# Stepwise changes to a minibinder against a DUF4404 family protein

The target is a DUF4404 family protein from Pseudomonadota.

Target sequence: MSSDLKKLVDELEVLLIERGGSLDAPARREFEGQIERLRTSIDGADVVRTAWLRKEALQTLASLLSVLTNVITLLK

Starting binder sequence: DEDEEDEEDEEEIEEKRQKIILEALEPILKITLSFLSAIFSIIAIYKKKGGGEEAKEEVKKEIRRIIKKAESEIAAAMKRSSKKLEKVEKEAES

All structures are computer models, and every binding effect is predicted from them rather than measured.

Step 1. The swap L25I moves the branch point of a hydrophobic side chain in binder helix 1. The starting design has no reliable pose, so no contacts can be assigned to L25. Predicted affinity stays about the same, and the starting design is kept. The variant's placement is also uncertain, leaving no contacts to interpret.

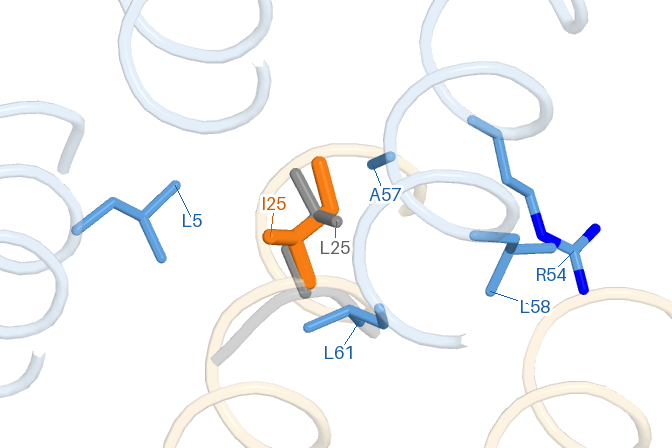
Binder swap L25I, with the old side chain in gray, the new one in orange, and target L5, R54, A57, L58 and L61 in blue. Throughout, dashed lines are the polar contacts of just the one model drawn; the text goes by what most predictions agree on, which may be fewer bonds.

Step 2. L36E puts a negative charge in helix 1, replacing a leucine whose partners are unknown. Predicted affinity falls, and the swap is dropped. Neither design docks convincingly, so a preference for a nonpolar residue here is only a tentative reading.

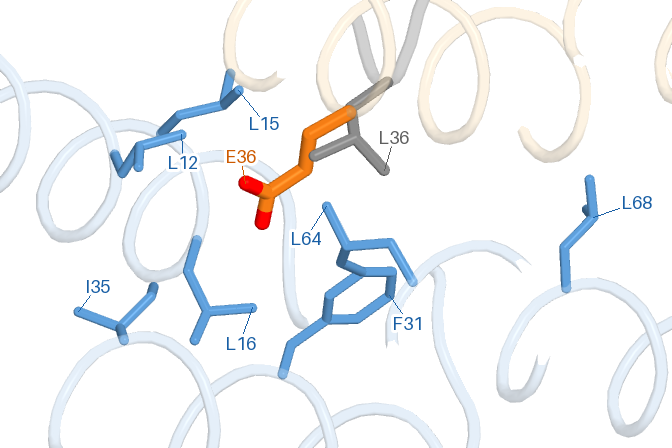
Binder swap L36E with target L12, L15, F31 and L68.

Step 3. L22I and E26I place isoleucines one turn apart in helix 1, where the old residues have no defined contacts. The pair is predicted to strengthen binding and gives the best design so far. A clear pose now emerges, with I22 against target M1 and L5, and I26 against target D4, L5 and L8. Removing a negative charge beside an aspartate and two leucines plausibly helps, although the two swaps cannot be credited separately.

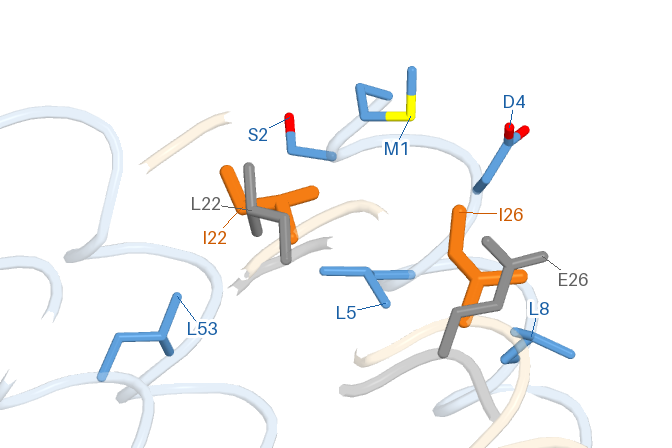
Binder swaps E26I and L22I with target M1, D4, L5 and L8.

Step 4. L25M and I26N alter neighbors in helix 1. L25 rests against target L5, L53 and A57, while I26 meets target D4, L5 and L8. Predicted affinity falls sharply, and both swaps are discarded. The binder no longer has a dependable pose. Polar asparagine probably suits the leucine patch poorly, but the more flexible methionine may also contribute.

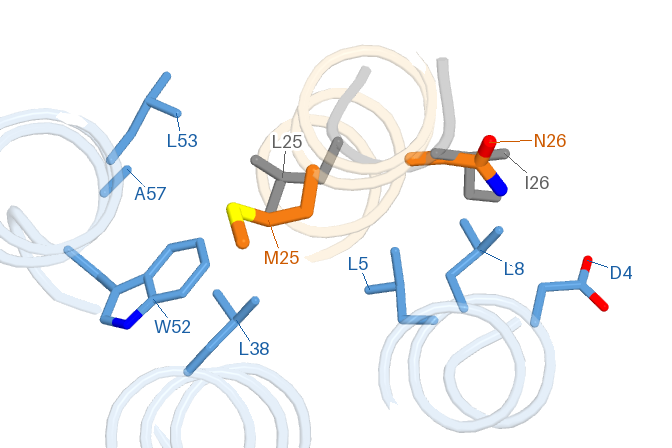
Binder swaps L25M and I26N with target D4, L5, L8, L53 and A57.

Step 5. Y46F in helix 1 accompanies K56L and I63L in helix 2. Y46 touches target L75, K56 hydrogen-bonds to that residue's backbone and touches target K76, and I63 meets target I72. Together the swaps are predicted to weaken binding greatly, and none is kept. The pose becomes uncertain. Losing polar groups near the target's C terminus could be responsible, as could the altered shape at position 63.

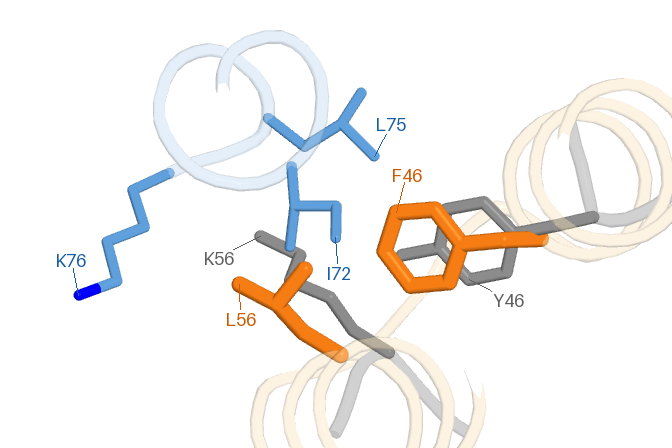
Binder swaps K56L and Y46F with target I72, L75 and K76.

Step 6. This step combines E14D and I28G in helix 1 with S82Q in helix 2. E14 hydrogen-bonds to target T50, I28 grazes target L61, and S82 hydrogen-bonds to target R54. Predicted affinity falls, so the step 3 design stands. None of the new residues holds a steady target contact, and although binder L85 gains target R54, contacts with target M1, D4 and T50 are lost elsewhere. Changed reach may break the hydrogen bonds, and glycine may loosen the helix.

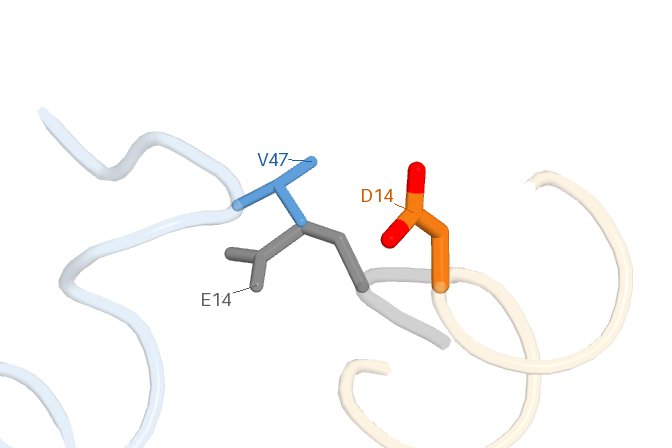
Binder swap E14D with target V47, the old binder laid onto the new pose.

Step 7. Q18A and L33I both lie in helix 1. Q18 hydrogen-bonds to the backbone of target A45 and touches target T50, while L33 contacts target L8, E11 and L12. Predicted affinity rises, and both swaps are carried forward. A18 sits against target V47 and T50, and I33 keeps the two leucines without touching the glutamate. A better nonpolar match at either site may outweigh the lost hydrogen bond.

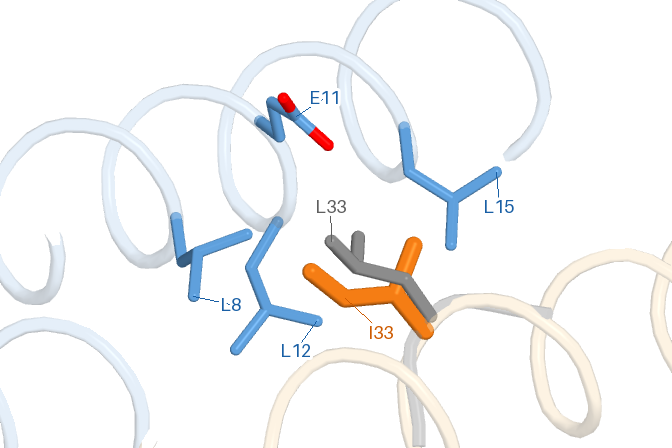
Binder swap L33I with target L8, E11, L12 and L15.

Step 8. F40D and K60E add an acidic residue to each helix. F40 lies among target L15, R19, G20, L23, F31 and L68, and K60 leans on target I72. A steep fall in predicted affinity follows, and the pair is rejected. No reliable pose remains. Replacing a large ring with a small charged group in a mostly hydrophobic pocket is a likely cause, though the charge reversal at position 60 may add to it.

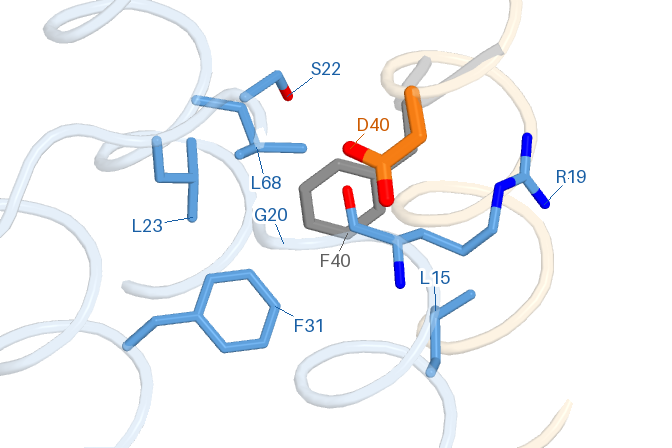
Binder swap F40D with target L15, R19, L23, F31 and L68, the variant laid onto the earlier design's pose.

Step 9. I26L and I43V keep two helix 1 positions aliphatic. I26 contacts target D4, L5 and L8, whereas I43 only brushes target S22. The combination is predicted to weaken binding markedly and is dropped. L26 loses target L8, and V43 lightly touches target S22 and V71. Elsewhere, contacts form with target L61 and L75 and lapse with target V47 and L64. Side-chain shape appears to matter at one or both positions, beyond hydrophobicity alone.

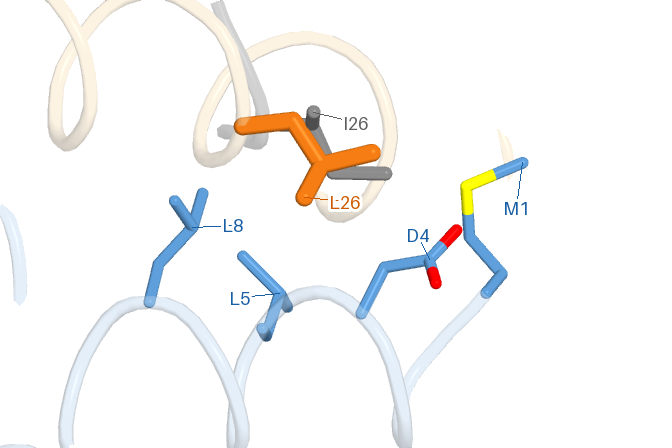
Binder swap I26L with target M1, D4, L5 and L8.

Step 10. S37A removes the hydroxyl from a helix 1 serine that touches target L15 and hydrogen-bonds to target R19. Predicted affinity is essentially unchanged, and serine stays. A37 still meets target L15, but the hydrogen bond disappears, as do the contacts of binder L36 with target L64 and binder F40 with target G20. The bond seems to contribute little, perhaps because water can replace it.

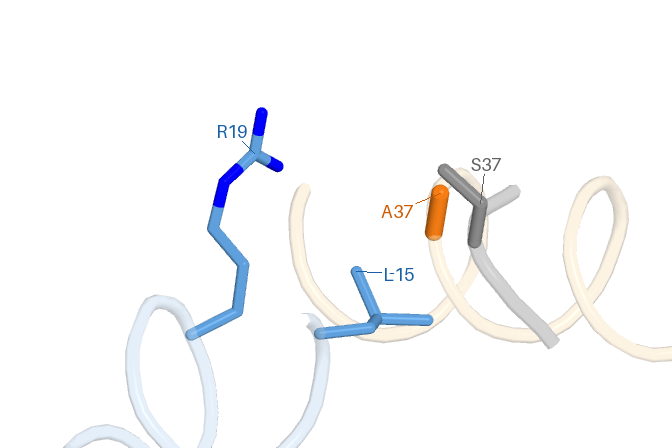
Binder swap S37A with target L15 and R19.

Step 11. I39L changes the branching of a helix 1 residue that rests on target L68. Predicted affinity falls sharply, so isoleucine is retained. The variant cannot be placed reliably on the target. Since the two side chains are alike in size and hydrophobicity, this single swap suggests that the site depends on isoleucine's shape.

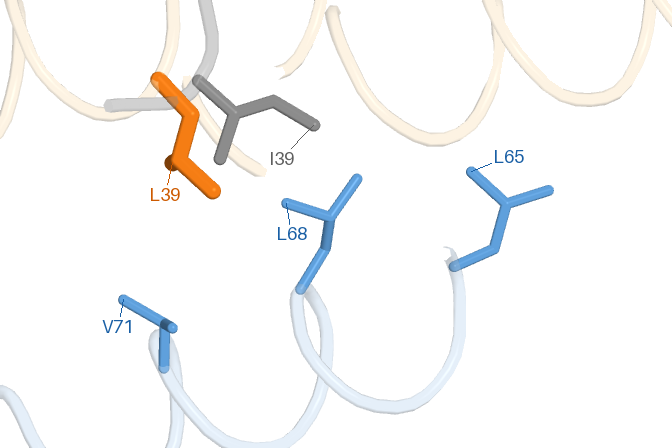
Binder swap I39L with target L65, L68 and V71.

Step 12. E15W introduces a large aromatic ring in helix 1, where glutamate only skims target V47. There is no clear change in predicted affinity, and the swap is not adopted. W15 makes the same marginal contact, so its added surface probably goes unused. Binder F40 loses target G20, and binder K56 loses its hydrogen bond to the backbone of target L75, with no evident net cost.

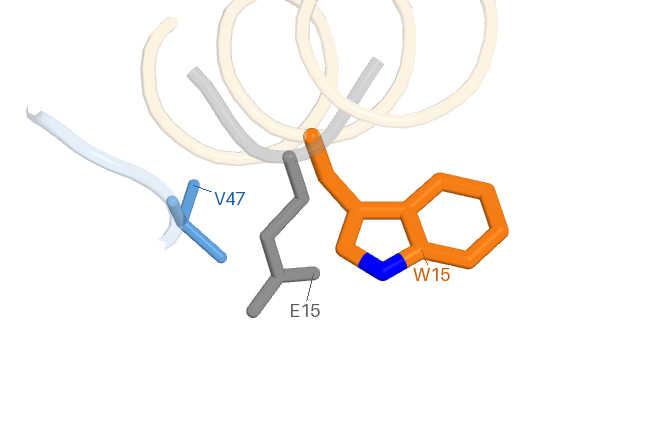
Binder swap E15W with target V47.

Step 13. L25I returns in helix 1, now with L85M in helix 2. L25 contacts target L5, L53, R54 and A57, and L85 just reaches target R54. These swaps are predicted to weaken binding, leaving the step 7 design in place. I25 loses target R54, and M85 has no stable partner. Contacts elsewhere are gained with target L61 and I72 but lost with target D4, R19 and L64. Branching nearer the backbone at position 25 may shift the helix, though an effect of methionine cannot be excluded.

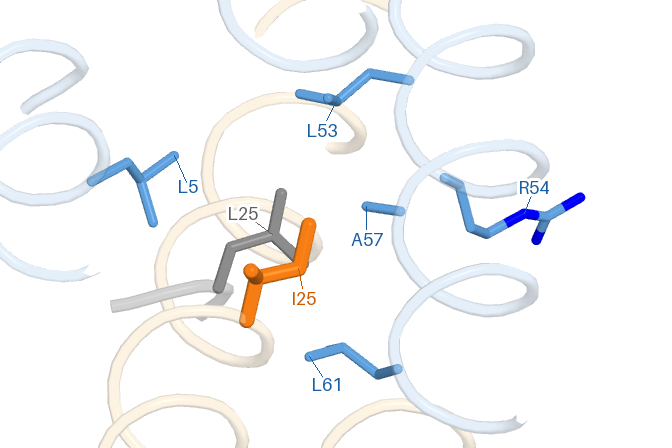
Binder swap L25I with target L5, L53, R54 and A57.

Step 14. K60Q replaces a helix 2 lysine, which lies against target I72, with a neutral amide. Predicted affinity rises, making this the best design so far. Q60 keeps that contact and adds a hydrogen bond to the same residue's backbone. The new bond is a plausible source of the gain, which comes even though binder L36 and F40 lose target L64 and G20, respectively.

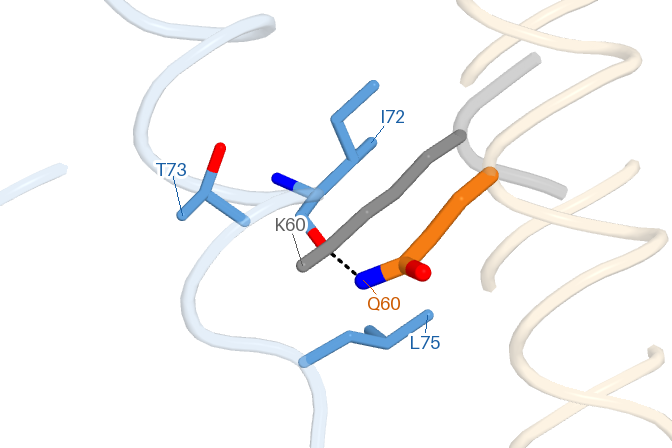
Binder swap K60Q with target I72, T73 and L75.

Step 15. L36V shortens a helix 1 side chain that touches target F31 and L68. The swap is predicted to strengthen binding and is kept. V36 holds both partners and adds target L15, while binder F40 regains target G20 and binder I67 reaches target T69. A smaller residue that remains nonpolar probably lets the helices settle together more snugly, a reading that also fits the result for glutamate in step 2.

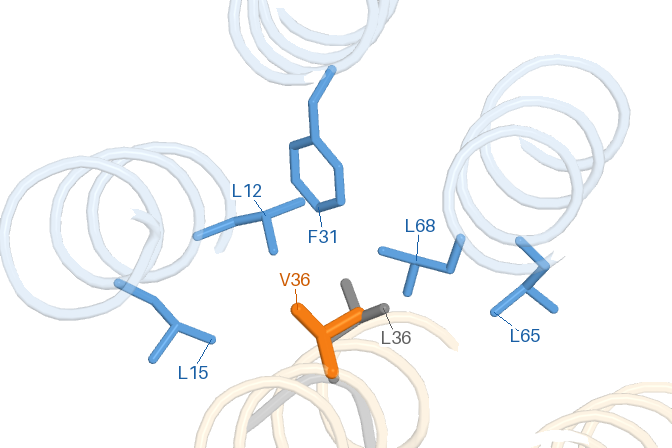
Binder swap L36V with target L12, L15, F31 and L68.

Step 16. I21T and I26Y replace two helix 1 isoleucines. The first contacts target T50 and R54, and the second target D4, L5 and L8. Predicted affinity falls, and neither swap is retained. Both new residues keep the same partners, but binder A18 loses target V47 and binder Y46 loses a hydrogen bond to the backbone of target K76. The bulky tyrosine may displace the helix, or threonine may offer too little nonpolar surface.

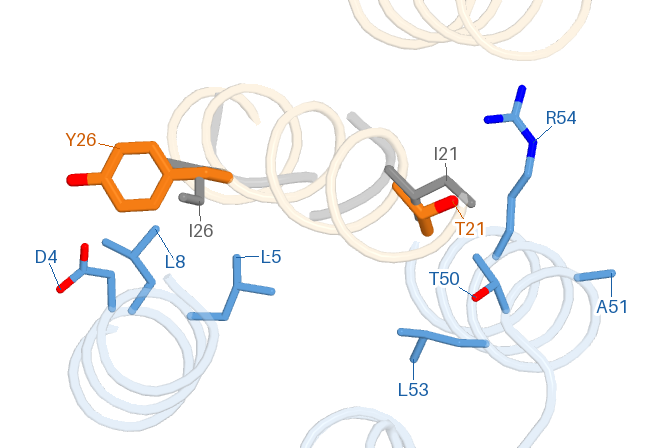
Binder swaps I26Y and I21T with target D4, L5, L8, T50 and R54.

Step 17. E14R in helix 1 is combined with R64H and L85P in helix 2. E14 now only grazes target V47 and V48, R64 rests on target I72, and L85 lightly meets target R54. The set is predicted to weaken binding severely and is discarded. R14 remains marginal, H64 only brushes target I72, and P85 has no steady contact, although binder F40 gains target L68. These modest changes hardly explain the loss, and disruption of helix 2 by proline is one possibility.

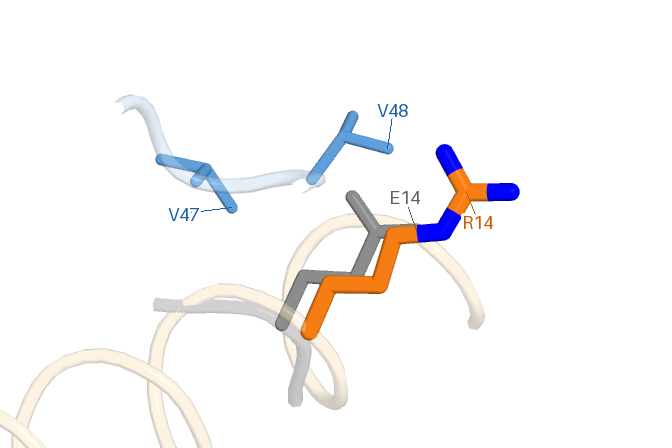
Binder swap E14R with target V47 and V48.

Step 18. R64H appears again, with its helix 2 neighbor I63G and with A24S in helix 1. I63 and R64 both contact target I72, while A24 has no consistent target partner. Predicted affinity rises, and all three swaps enter the best design so far. H64 touches target I72 and T73 and hydrogen-bonds to the latter, G63 skims target I72, and S24 still lacks a partner. Binder I43 gains target I72, and new hydrogen bonds join binder Q60 to the backbone of target T73 and binder S81 to target R54. Removing bulk at position 63 may let histidine and its neighbors approach more closely, but no swap is isolated.

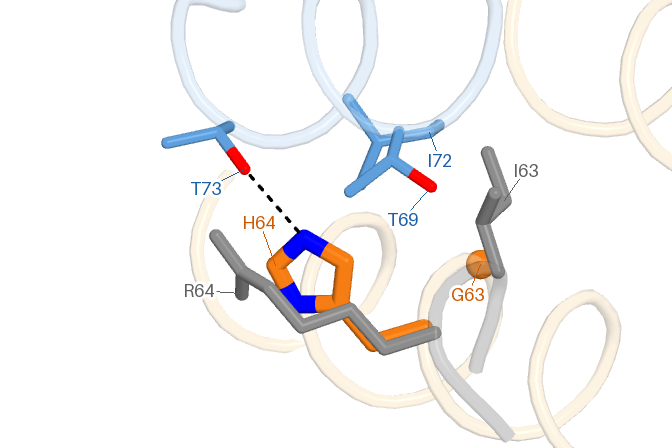
Binder swaps R64H and I63G with target T69, I72 and T73.

Step 19. K56R preserves the positive charge at a helix 2 position that touches target L75 and hydrogen-bonds to its backbone. Predicted affinity holds roughly level, and lysine stays. R56 keeps the contact without the hydrogen bond, while binder I22 gains target T50 and binder L85 loses target R54. As in step 12, this bond appears dispensable.

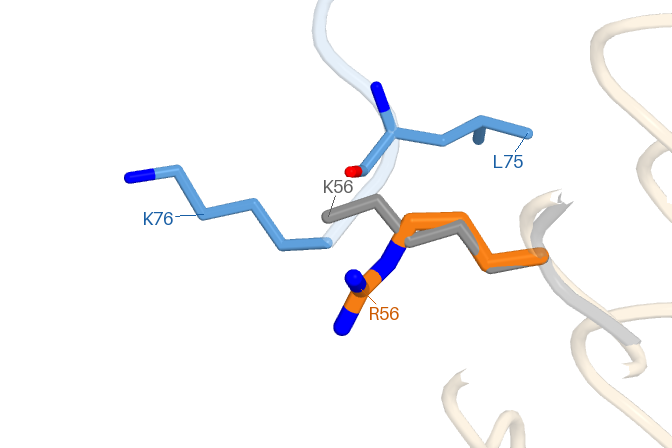
Binder swap K56R with target L75 and K76.

The best design overall is that of step 18, which carries Q18A, L22I, A24S, E26I, L33I, L36V, K60Q, I63G and R64H. Its predicted affinity is far above that of the starting design, and its interface is modelled with confidence.

Final binder sequence: DEDEEDEEDEEEIEEKRAKIIIESLIPILKITISFVSAIFSIIAIYKKKGGGEEAKEEVQKEGHRIIKKAESEIAAAMKRSSKKLEKVEKEAES

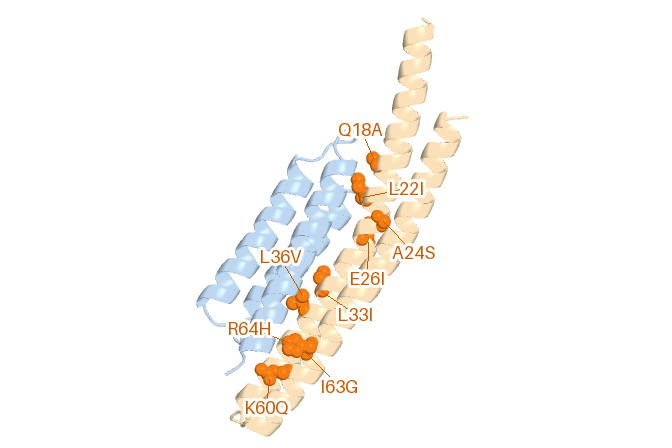
The whole final complex, with the target in pale blue, the binder in pale orange, and side chains that differ from the start as orange spheres.

For this target, the predictions favor a long hydrophobic face on binder helix 1. Binder I22, L25, I26, L29 and I33 cover the patch formed by target L5, L8, L12, L53, A57 and L61, with binder A18 and I21 extending it to target V47, T50 and R54. Farther along, a compact V36, a beta-branched I39 and an aromatic F40 meet the region around target L15, F31 and L68. Single swaps support valine over leucine at position 36 and isoleucine over leucine at position 39. The preference for isoleucine at position 26 is consistent but rests on combined swaps.

On helix 2, the predictions favor polar side chains that hydrogen-bond to target I72 and T73. Binder Q60 is supported on its own, and H64 only together with G63 and S24. Binder S81 and S82 also bond to target R54 in the model, while the hydrogen bonds from binder S37 and K56 seem optional, and extra bulk at peripheral position 15 brings no predicted gain.

The predictions argue against charged or polar residues in the hydrophobic face, directly at binder position 36 and through combined swaps at positions 21, 26 and 40. Proline in helix 2 is also suspect. Leucine and isoleucine should not be assumed interchangeable against this target, because a change in branching alone can greatly weaken predicted binding.